# Fitting an antibody Fv to a helix-and-loop site on a B5 domain

The site poses a mixed chemical problem: an exposed tyrosine and two methionines lie among charged helical residues and a loop with accessible backbone groups. A binder has to cover nonpolar surface without stranding the polar groups beside it. The target is the B5 domain of the phenylalanine–tRNA ligase beta subunit from *Mycoplasmoides gallisepticum*.

Target sequence: EYHQQVKVNYDKIRSLLGSMNYLPDAMIQKSLTDLGFLVEDDLVYVPSYRNDIYNWQDLVEELLKILNINLFQP

Starting Fv: VH: EVQLVESGGGLVQPGRSLTLSCGASGFTLSKYDMHWVRQAPGKGLEWVSGIIPPGDLPGYADSVKGRFIISRDNAKNSLYLHMRSLTAEDTALYYCAKGGGPYPLSGVYLEYWGQGTLVTVSS VL: QSVLTQPPSVSAAPGQKVAISCSGSTSNIGSYGVSWYQQFPGTAPKLLLYDNNKRPSGIPDRFSGSKSGTSATLGITGLQTGDEAVYFCSTPDKKDVQQLFGGGTKLTVL

In silico complex, binder last:
Amino acid sequence: EYHQQVKVNYDKIRSLLGSMNYLPDAMIQKSLTDLGFLVEDDLVYVPSYRNDIYNWQDLVEELLKILNINLFQP
Amino acid sequence: EVQLVESGGGLVQPGRSLTLSCGASGFTLSKYDMHWVRQAPGKGLEWVSGIIPPGDLPGYADSVKGRFIISRDNAKNSLYLHMRSLTAEDTALYYCAKGGGPYPLSGVYLEYWGQGTLVTVSS
Amino acid sequence: QSVLTQPPSVSAAPGQKVAISCSGSTSNIGSYGVSWYQQFPGTAPKLLLYDNNKRPSGIPDRFSGSKSGTSATLGITGLQTGDEAVYFCSTPDKKDVQQLFGGGTKLTVL
Repeated sequence: EYHQQVKVNYDKIRSLLGSMNYLPDAMIQKSLTDLGFLVEDDLVYVPSYRNDIYNWQDLVEELLKILNINLFQP
Repeated sequence: EVQLVESGGGLVQPGRSLTLSCGASGFTLSKYDMHWVRQAPGKGLEWVSGIIPPGDLPGYADSVKGRFIISRDNAKNSLYLHMRSLTAEDTALYYCAKGGGPYPLSGVYLEYWGQGTLVTVSS
Repeated sequence: QSVLTQPPSVSAAPGQKVAISCSGSTSNIGSYGVSWYQQFPGTAPKLLLYDNNKRPSGIPDRFSGSKSGTSATLGITGLQTGDEAVYFCSTPDKKDVQQLFGGGTKLTVL
């Protein structure tokens, strides 16, 4: 169940992630979907059990964790 | 040293299927974006398909979407292109290419290329 | 028609310089770094420049690159007959998994 929505700007997400050179909208959307969010264009719906997600910057923090883990795994 | 070796090309009739393989050595294939790029005789380069970690997100050129499937087998360090419903317009030398750095921390560019495998679609 | 637009050919004499343009859009060149590839007849393409202006090991500094807005330029100075080849620009698109190529520019050294 989803209880709030966050509007995102994919260019701002890429800009804030800074060190990443190739991150198409499709990959951002897939990564958020894999984390349990529902993504419709630029709207991201937050699951009711995620009380720690309020804004797009919180979503960027989640993206950084998942992308970092994949880069450093053997 | 990085090596990419394509195989599986040949002469096929229109409407038939073919699977191309690319054996990779010298790097861990699963950490990099990998691509198929083709070149028809006397023509330029046409990106066909790519696959991006994590989760192996694929992409396809409009000309092949719905007919071609890219995949990889990380245990075999190999990339594949499954081609169906081939037409004469698919006749080309097919290159396997490796992205330049571990995804996503580097710019997207094709650092290493194989020598290609020729696919000829003719009746 | 290629999404990235390059002139079909350019030419200059040995010792001279040329510039090869690559025009795209905000969705591609405007969003990502540009790479350039050199291809001699009968051989695979070779990476010449990446991230607009960075040279891999073994590429001499007479090859240079720049990007402004939605256009990129490959510059070659001190032209040699051995530079005669086809040059392709490439960059991804920001929406989907995609790598775009220009149509290629044939360089003739006369």

All structures and binding effects here are computed, not measured, and may be mistaken. H: and L: mark the binder's heavy and light chains, and unprefixed residues belong to the target. Numbering runs sequentially along each chain. Each mutant is made from, and compared with, the best design so far, and only predicted gains are carried forward.

## 1. H:P54→S / H:G107→Y

H:P54 in CDR-H2 rests against M27 and N70, while H:G107 in CDR-H3 grazes N21. The mutant is predicted to bind worse. It has no reliable modelled pose, so lost proline rigidity and added tyrosine bulk both remain possible causes.

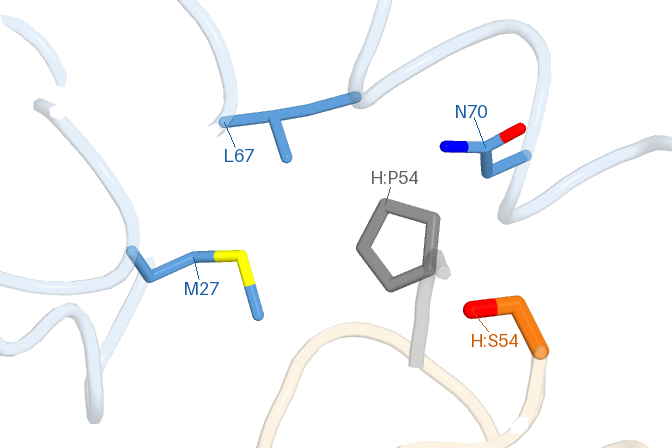
H:P54→S overlaid on the earlier pose near M27, L67 and N70, with the old side chain gray, the new one orange and target residues blue. These views use one predicted model apiece and draw its polar contacts as dashes; the text counts only contacts that most of the models share.

## 2. H:Y103→E / L:Y32→D

Both tyrosines contact Y22. H:Y103 in CDR-H3 also meets M27 and hydrogen-bonds to the Y22 backbone, and L:Y32 in CDR-L1 bonds to the L23 backbone. Replacing them is predicted to weaken binding. The glutamate only brushes N70, the aspartate only brushes Y22, and H:L57 leaves A26. Carboxylates probably make poor cover for this nonpolar patch.

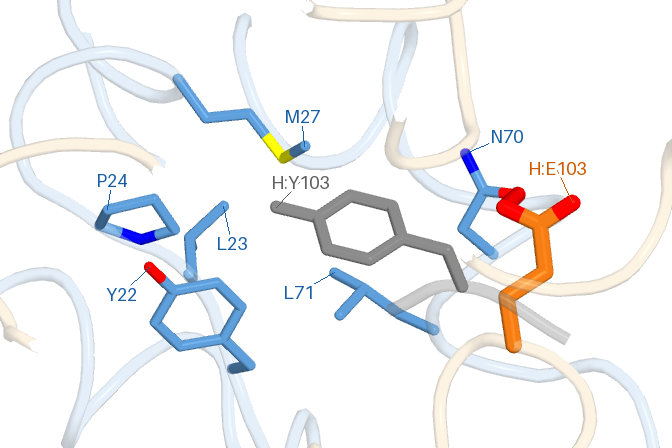
H:Y103→E with Y22, L23, P24, M27 and N70.

## 3. H:L105→V / L:K94→Y

The H:L105 backbone in CDR-H3 hydrogen-bonds to N21. L:K94 in CDR-L3 forms a salt bridge with D11, lies near the like-charged R14 and shares a backbone hydrogen bond with D25. The result is a large predicted loss, with no dependable pose. Tyrosine cannot keep the salt bridge, though the branched valine may also contribute.

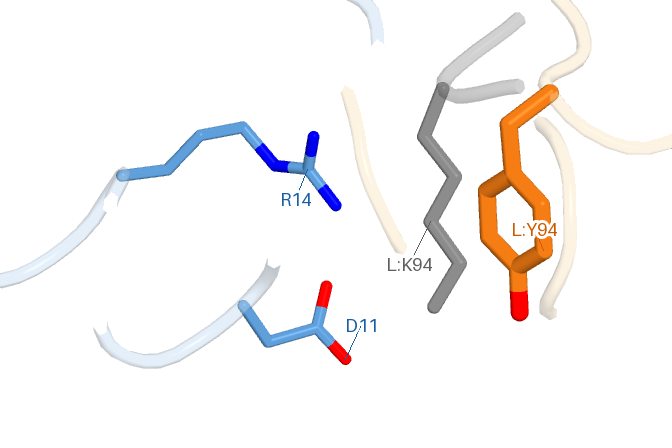
L:K94→Y overlaid on the earlier pose beside D11 and R14.

## 4. H:Y103→F / L:K94→S

These substitutions remove the hydroxyl that bonds to the Y22 backbone and the charge that pairs with D11. The mutant is predicted to bind far worse. Its placement is uncertain, and losing either polar link, or both, could be responsible.

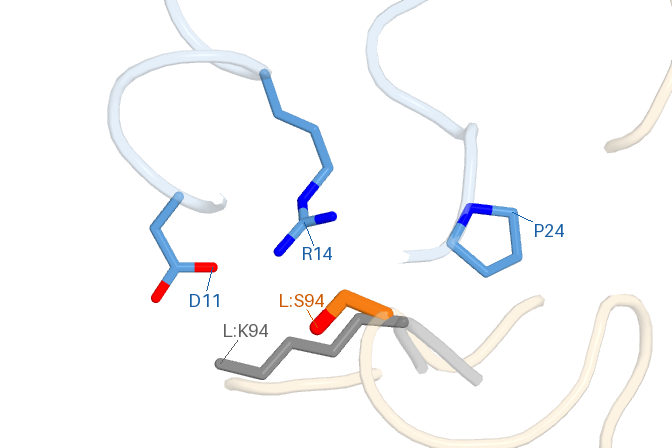
L:K94→S with D11, R14 and P24.

## 5. H:P53→A / H:Y103→T

H:P53 in CDR-H2 just reaches M27, whereas H:Y103 lies against both Y22 and M27. The pair gives a predicted loss. Neither new residue holds a steady contact, and threonine is probably too short to replace the ring.

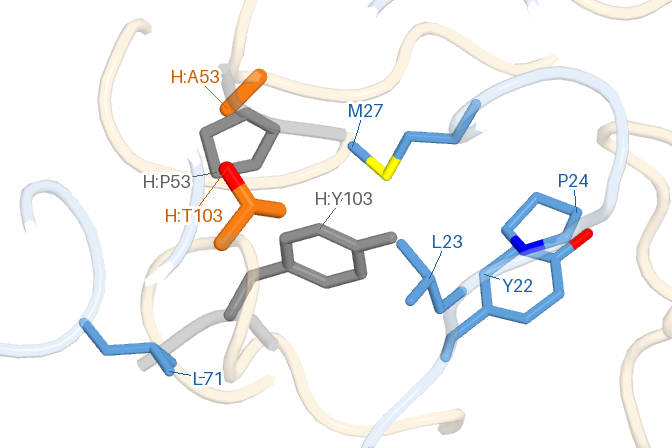
H:P53→A / H:Y103→T near Y22, P24 and M27.

## 6. L:D93→K

This charge reversal affects a CDR-L3 aspartate that only skims Y22 and P24. It is predicted to weaken binding sharply, and no trustworthy pose emerges. Such faint contacts do not explain the effect, although a third consecutive lysine beside L:K94 and L:K95 might disturb the loop.

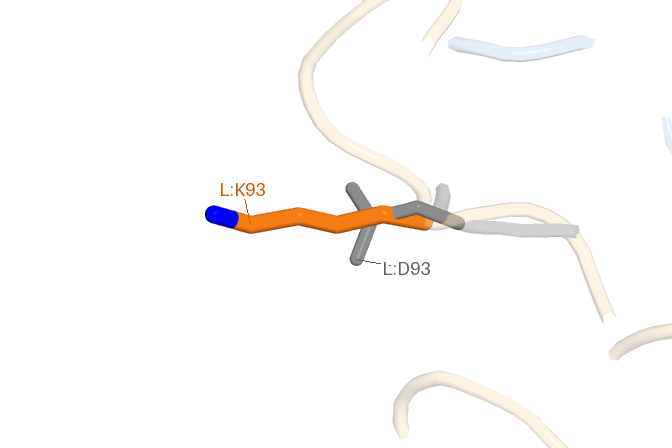
L:D93→K, with no target residue close enough to be drawn.

## 7. H:P102→E / L:Q98→Y

H:P102 in CDR-H3 has no stable target contact, and L:Q98 in CDR-L3 bonds through its backbone to Y22. A large predicted loss follows. The pose is unresolved, leaving open whether the new charge, the missing proline or the bulky ring matters most.

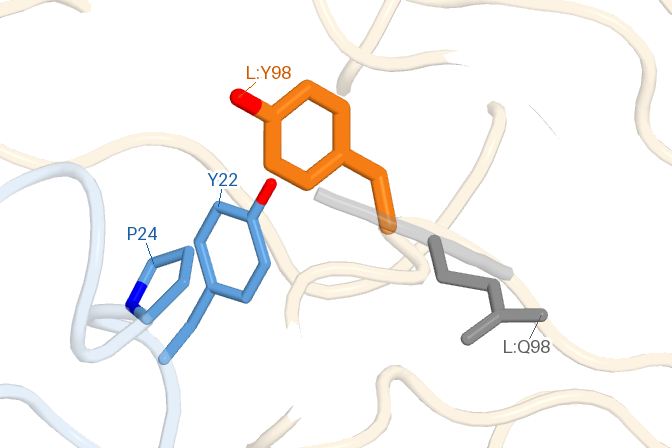
L:Q98→Y beside Y22 and P24.

## 8. L:K94→R

The lysine that pairs with D11 gives way to a larger cation. This mutant is predicted to bind worse. Arginine keeps the salt bridge and the D25 backbone bond, and it presses against D11 and R14. Its broad guanidinium group may be harder to accommodate beside the positive R14, suggesting that charge alone is insufficient.

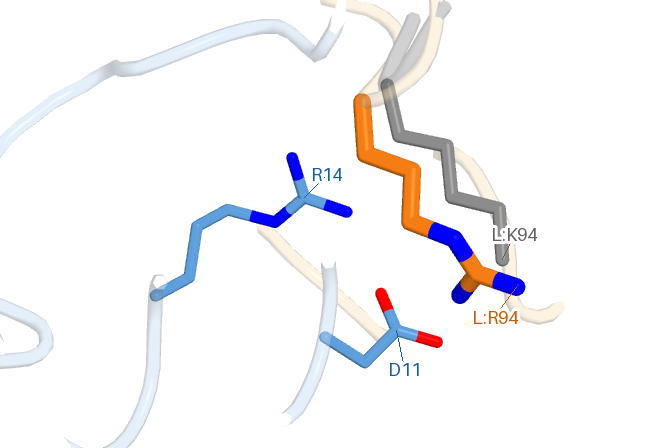
L:K94→R with D11 and R14.

## 9. H:L57→T / H:L105→D

H:L57 in CDR-H2 covers A26, M27 and K30 on a target helix, and the H:L105 backbone bonds to N21. Making both leucines polar is predicted to weaken binding greatly. Reduced nonpolar cover is a plausible cause, but there is no credible pose to confirm it.

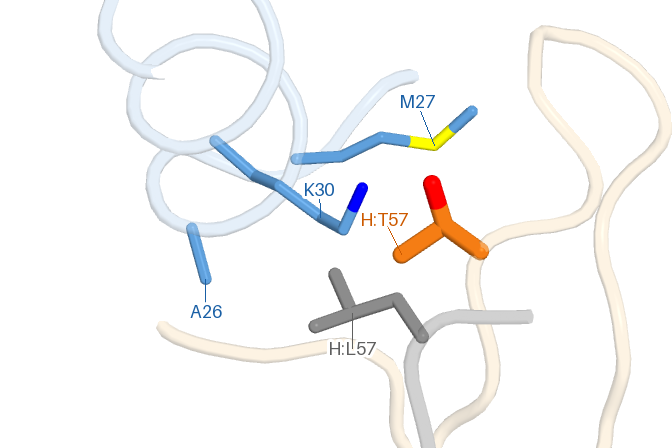
H:L57→T with A26, M27 and K30.

## 10. H:L57→P

The same leucine over A26, M27 and K30 becomes proline. Predicted binding is essentially unchanged, and leucine stays. Proline reaches all three residues, while H:D56 gains contact with K30 and L:V97 with M27. The position appears to tolerate a smaller nonpolar side chain.

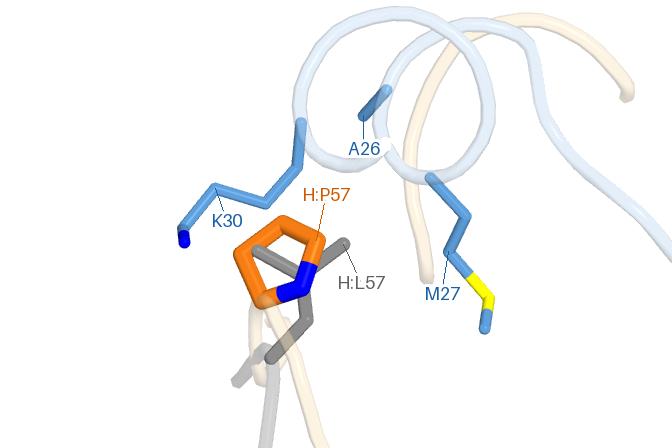
H:L57→P with A26, M27 and K30.

## 11. L:D96→E

L:D96 in CDR-L3 lightly touches Y22, P24 and A26. Lengthening it by one methylene brings a predicted gain, and the substitution is kept. The glutamate backbone hydrogen-bonds to Y22, H:I52 meets P24, and H:Y103 meets M20. Since these new contacts do not use the carboxylate, the benefit may come from how the loops settle.

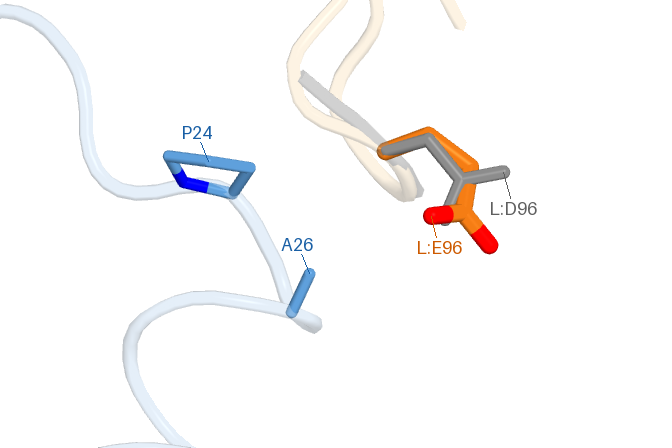
L:D96→E near P24 and A26.

## 12. H:G55→L

H:G55 in CDR-H2 has no side chain and no lasting contact with the target. With leucine there, the Fv is predicted to bind better and becomes the best design so far. H:L55 lies across M27, K30 and S31, probably burying more of the methionine and the aliphatic stem of the lysine.

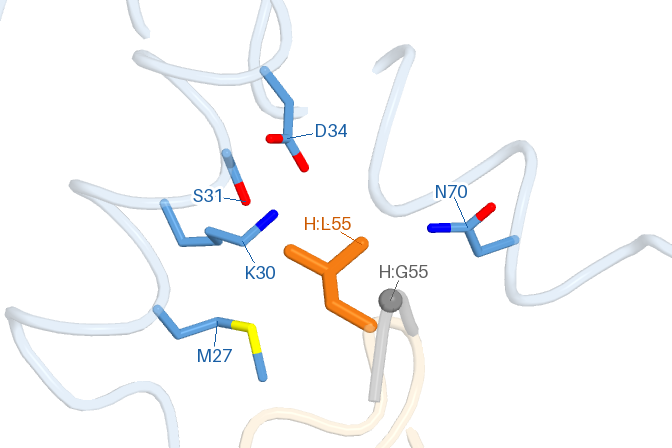
H:G55→L with M27, K30, S31 and D34.

## 13. H:D33→T / L:D93→S

H:D33 in CDR-H1 makes no regular contact, while the L:D93 backbone now bonds to Y22. Neutralizing both is predicted to strengthen binding, and both substitutions carry forward. The threonine grazes Y22, the serine only skims Y22 and P24, and L:E96 loses its Y22 bond, so contacts do not explain the gain. Fewer carboxylates near Y22 might lower the cost of shedding water.

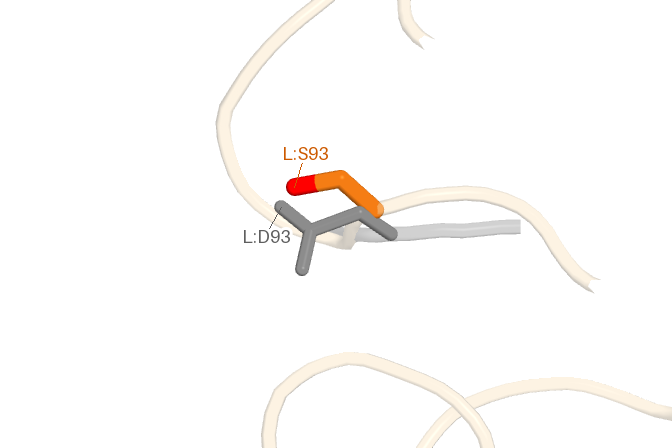
L:D93→S, with no target residue near enough to be shown.

## 14. L:K94→A

At this stage L:K94 pairs with D11, leans on R14 and bonds to the D25 backbone. Trimming it to alanine gives a predicted loss. Its backbone holds D25 and gains a bond to R14, and L:S93 and L:E96 bond to Y22. However, the salt bridge disappears, and H:Y103 loses its M20 contact and a bond to the L67 backbone. Pairing with D11 seems worth the repulsion from R14.

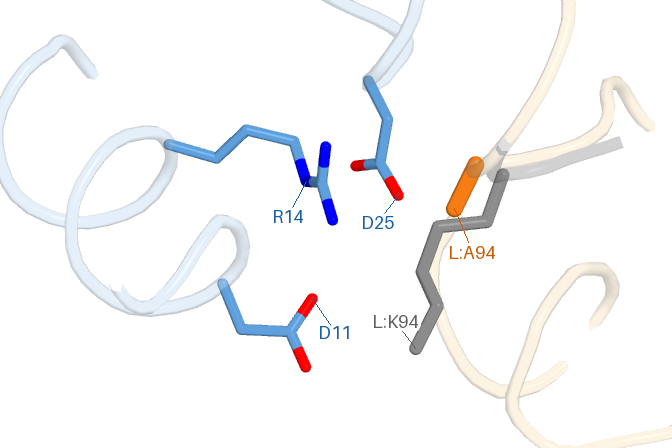
L:K94→A with D11, R14 and D25.

## 15. H:G107→V / L:K94→A

The partner of D11 is removed again, alongside a glycine that now has no consistent contact. This combination is predicted to bind worse. Valine finds no steady partner, and alanine keeps only the D25 bond. New links from H:Y103 to L67 and from H:S106 and L:S93 to Y22 apparently fail to offset the missing salt bridge.

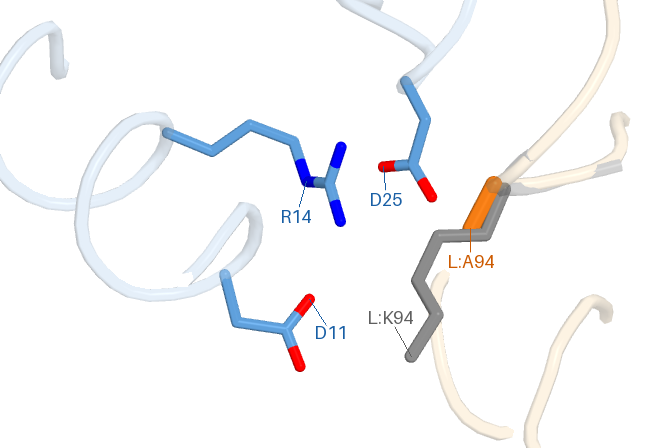
L:K94→A in the double mutant, with D11, R14 and D25.

## 16. H:P104→E

H:P104 in CDR-H3 shares a backbone hydrogen bond with N21. Glutamate here is predicted to weaken binding. It only brushes N21, although the backbones of L:S93, L:E96 and L:Q98 gain bonds to Y22. Losing the backbone pairing with N21 is a likely cost.

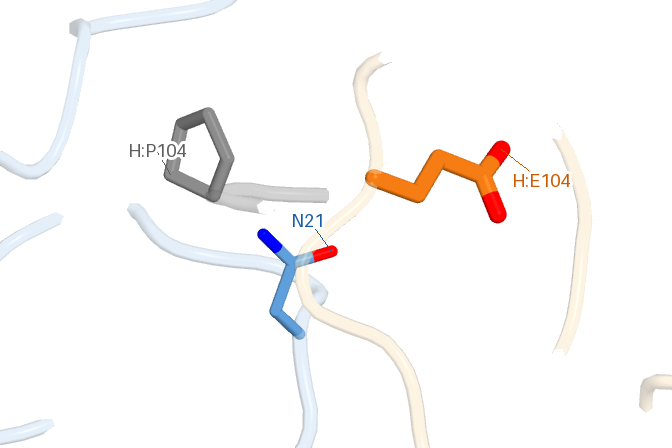
H:P104→E beside N21, with the old binder overlaid on the new pose.

## 17. H:P102→F / H:P104→E

The proline bonded to N21 again becomes glutamate, and H:P102, still without a stable contact, becomes phenylalanine. The mutant is predicted to bind better, and both substitutions are kept. H:F102 nestles against M20, L23 and L67 and takes over the backbone pairing with N21, which H:E104 hardly reaches. H:L105 gains contact with S19, H:V108 meets N21, and the H:G107 backbone bonds to N21. Because the glutamate alone gives a predicted loss, the phenylalanine probably supplies the gain.

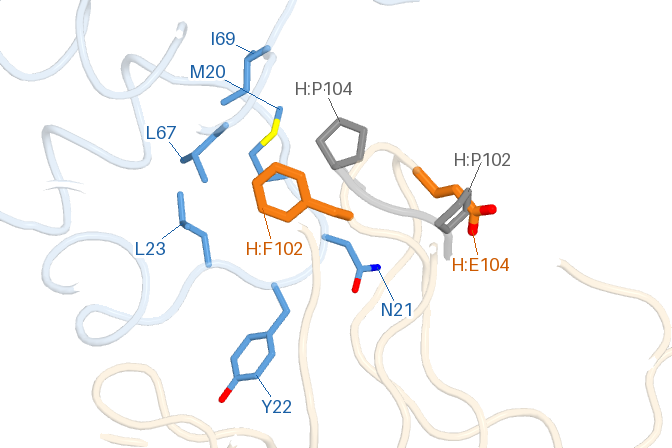
H:P102→F / H:P104→E with M20, N21, L23 and L67, the old binder overlaid on the new pose.

## The resulting design

Mutant 17 is the best overall and is predicted to bind far better than the starting Fv, with a confidently modelled interface. It carries H:D33→T / H:G55→L / H:P102→F / H:P104→E / L:D93→S / L:D96→E.

Final Fv: VH: EVQLVESGGGLVQPGRSLTLSCGASGFTLSKYTMHWVRQAPGKGLEWVSGIIPPLDLPGYADSVKGRFIISRDNAKNSLYLHMRSLTAEDTALYYCAKGGGFYELSGVYLEYWGQGTLVTVSS VL: QSVLTQPPSVSAAPGQKVAISCSGSTSNIGSYGVSWYQQFPGTAPKLLLYDNNKRPSGIPDRFSGSKSGTSATLGITGLQTGDEAVYFCSTPSKKEVQQLFGGGTKLTVL

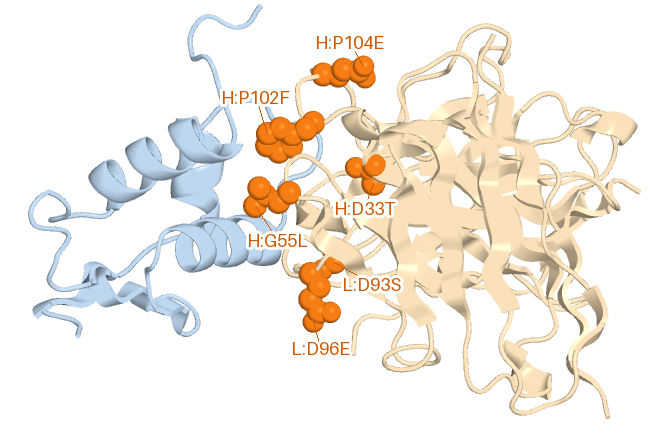
The whole final complex, with the target pale blue, the binder pale orange and side chains that differ from the start as orange spheres.

## What this target wants from a binder

The predictions favor nonpolar cover on two patches: an aromatic ring at H:102 against M20, L23 and L67, and aliphatic side chains at H:52, H:55 and H:57 around M27. Proline also serves at H:57.

Y22 is the hub of the modelled interface, surrounded by H:I52, H:V108, L:Y32 and L:P92 and hydrogen-bonded by the CDR-L3 backbone, while the CDR-H3 backbone engages N21. Glutamate is favored at L:96, as is the neutral pair H:T33 and L:S93. At the charged edge, lysine at L:94 pairs with D11 and is preferred to both arginine and alanine.

The predictions argue against lysine at L:93 and against glutamate at H:104 without H:F102. They also suggest keeping L:Y32 and H:Y103, which ends up bonded to the L67 backbone, and avoiding polar residues at H:57 and H:105, although that evidence comes only from paired substitutions.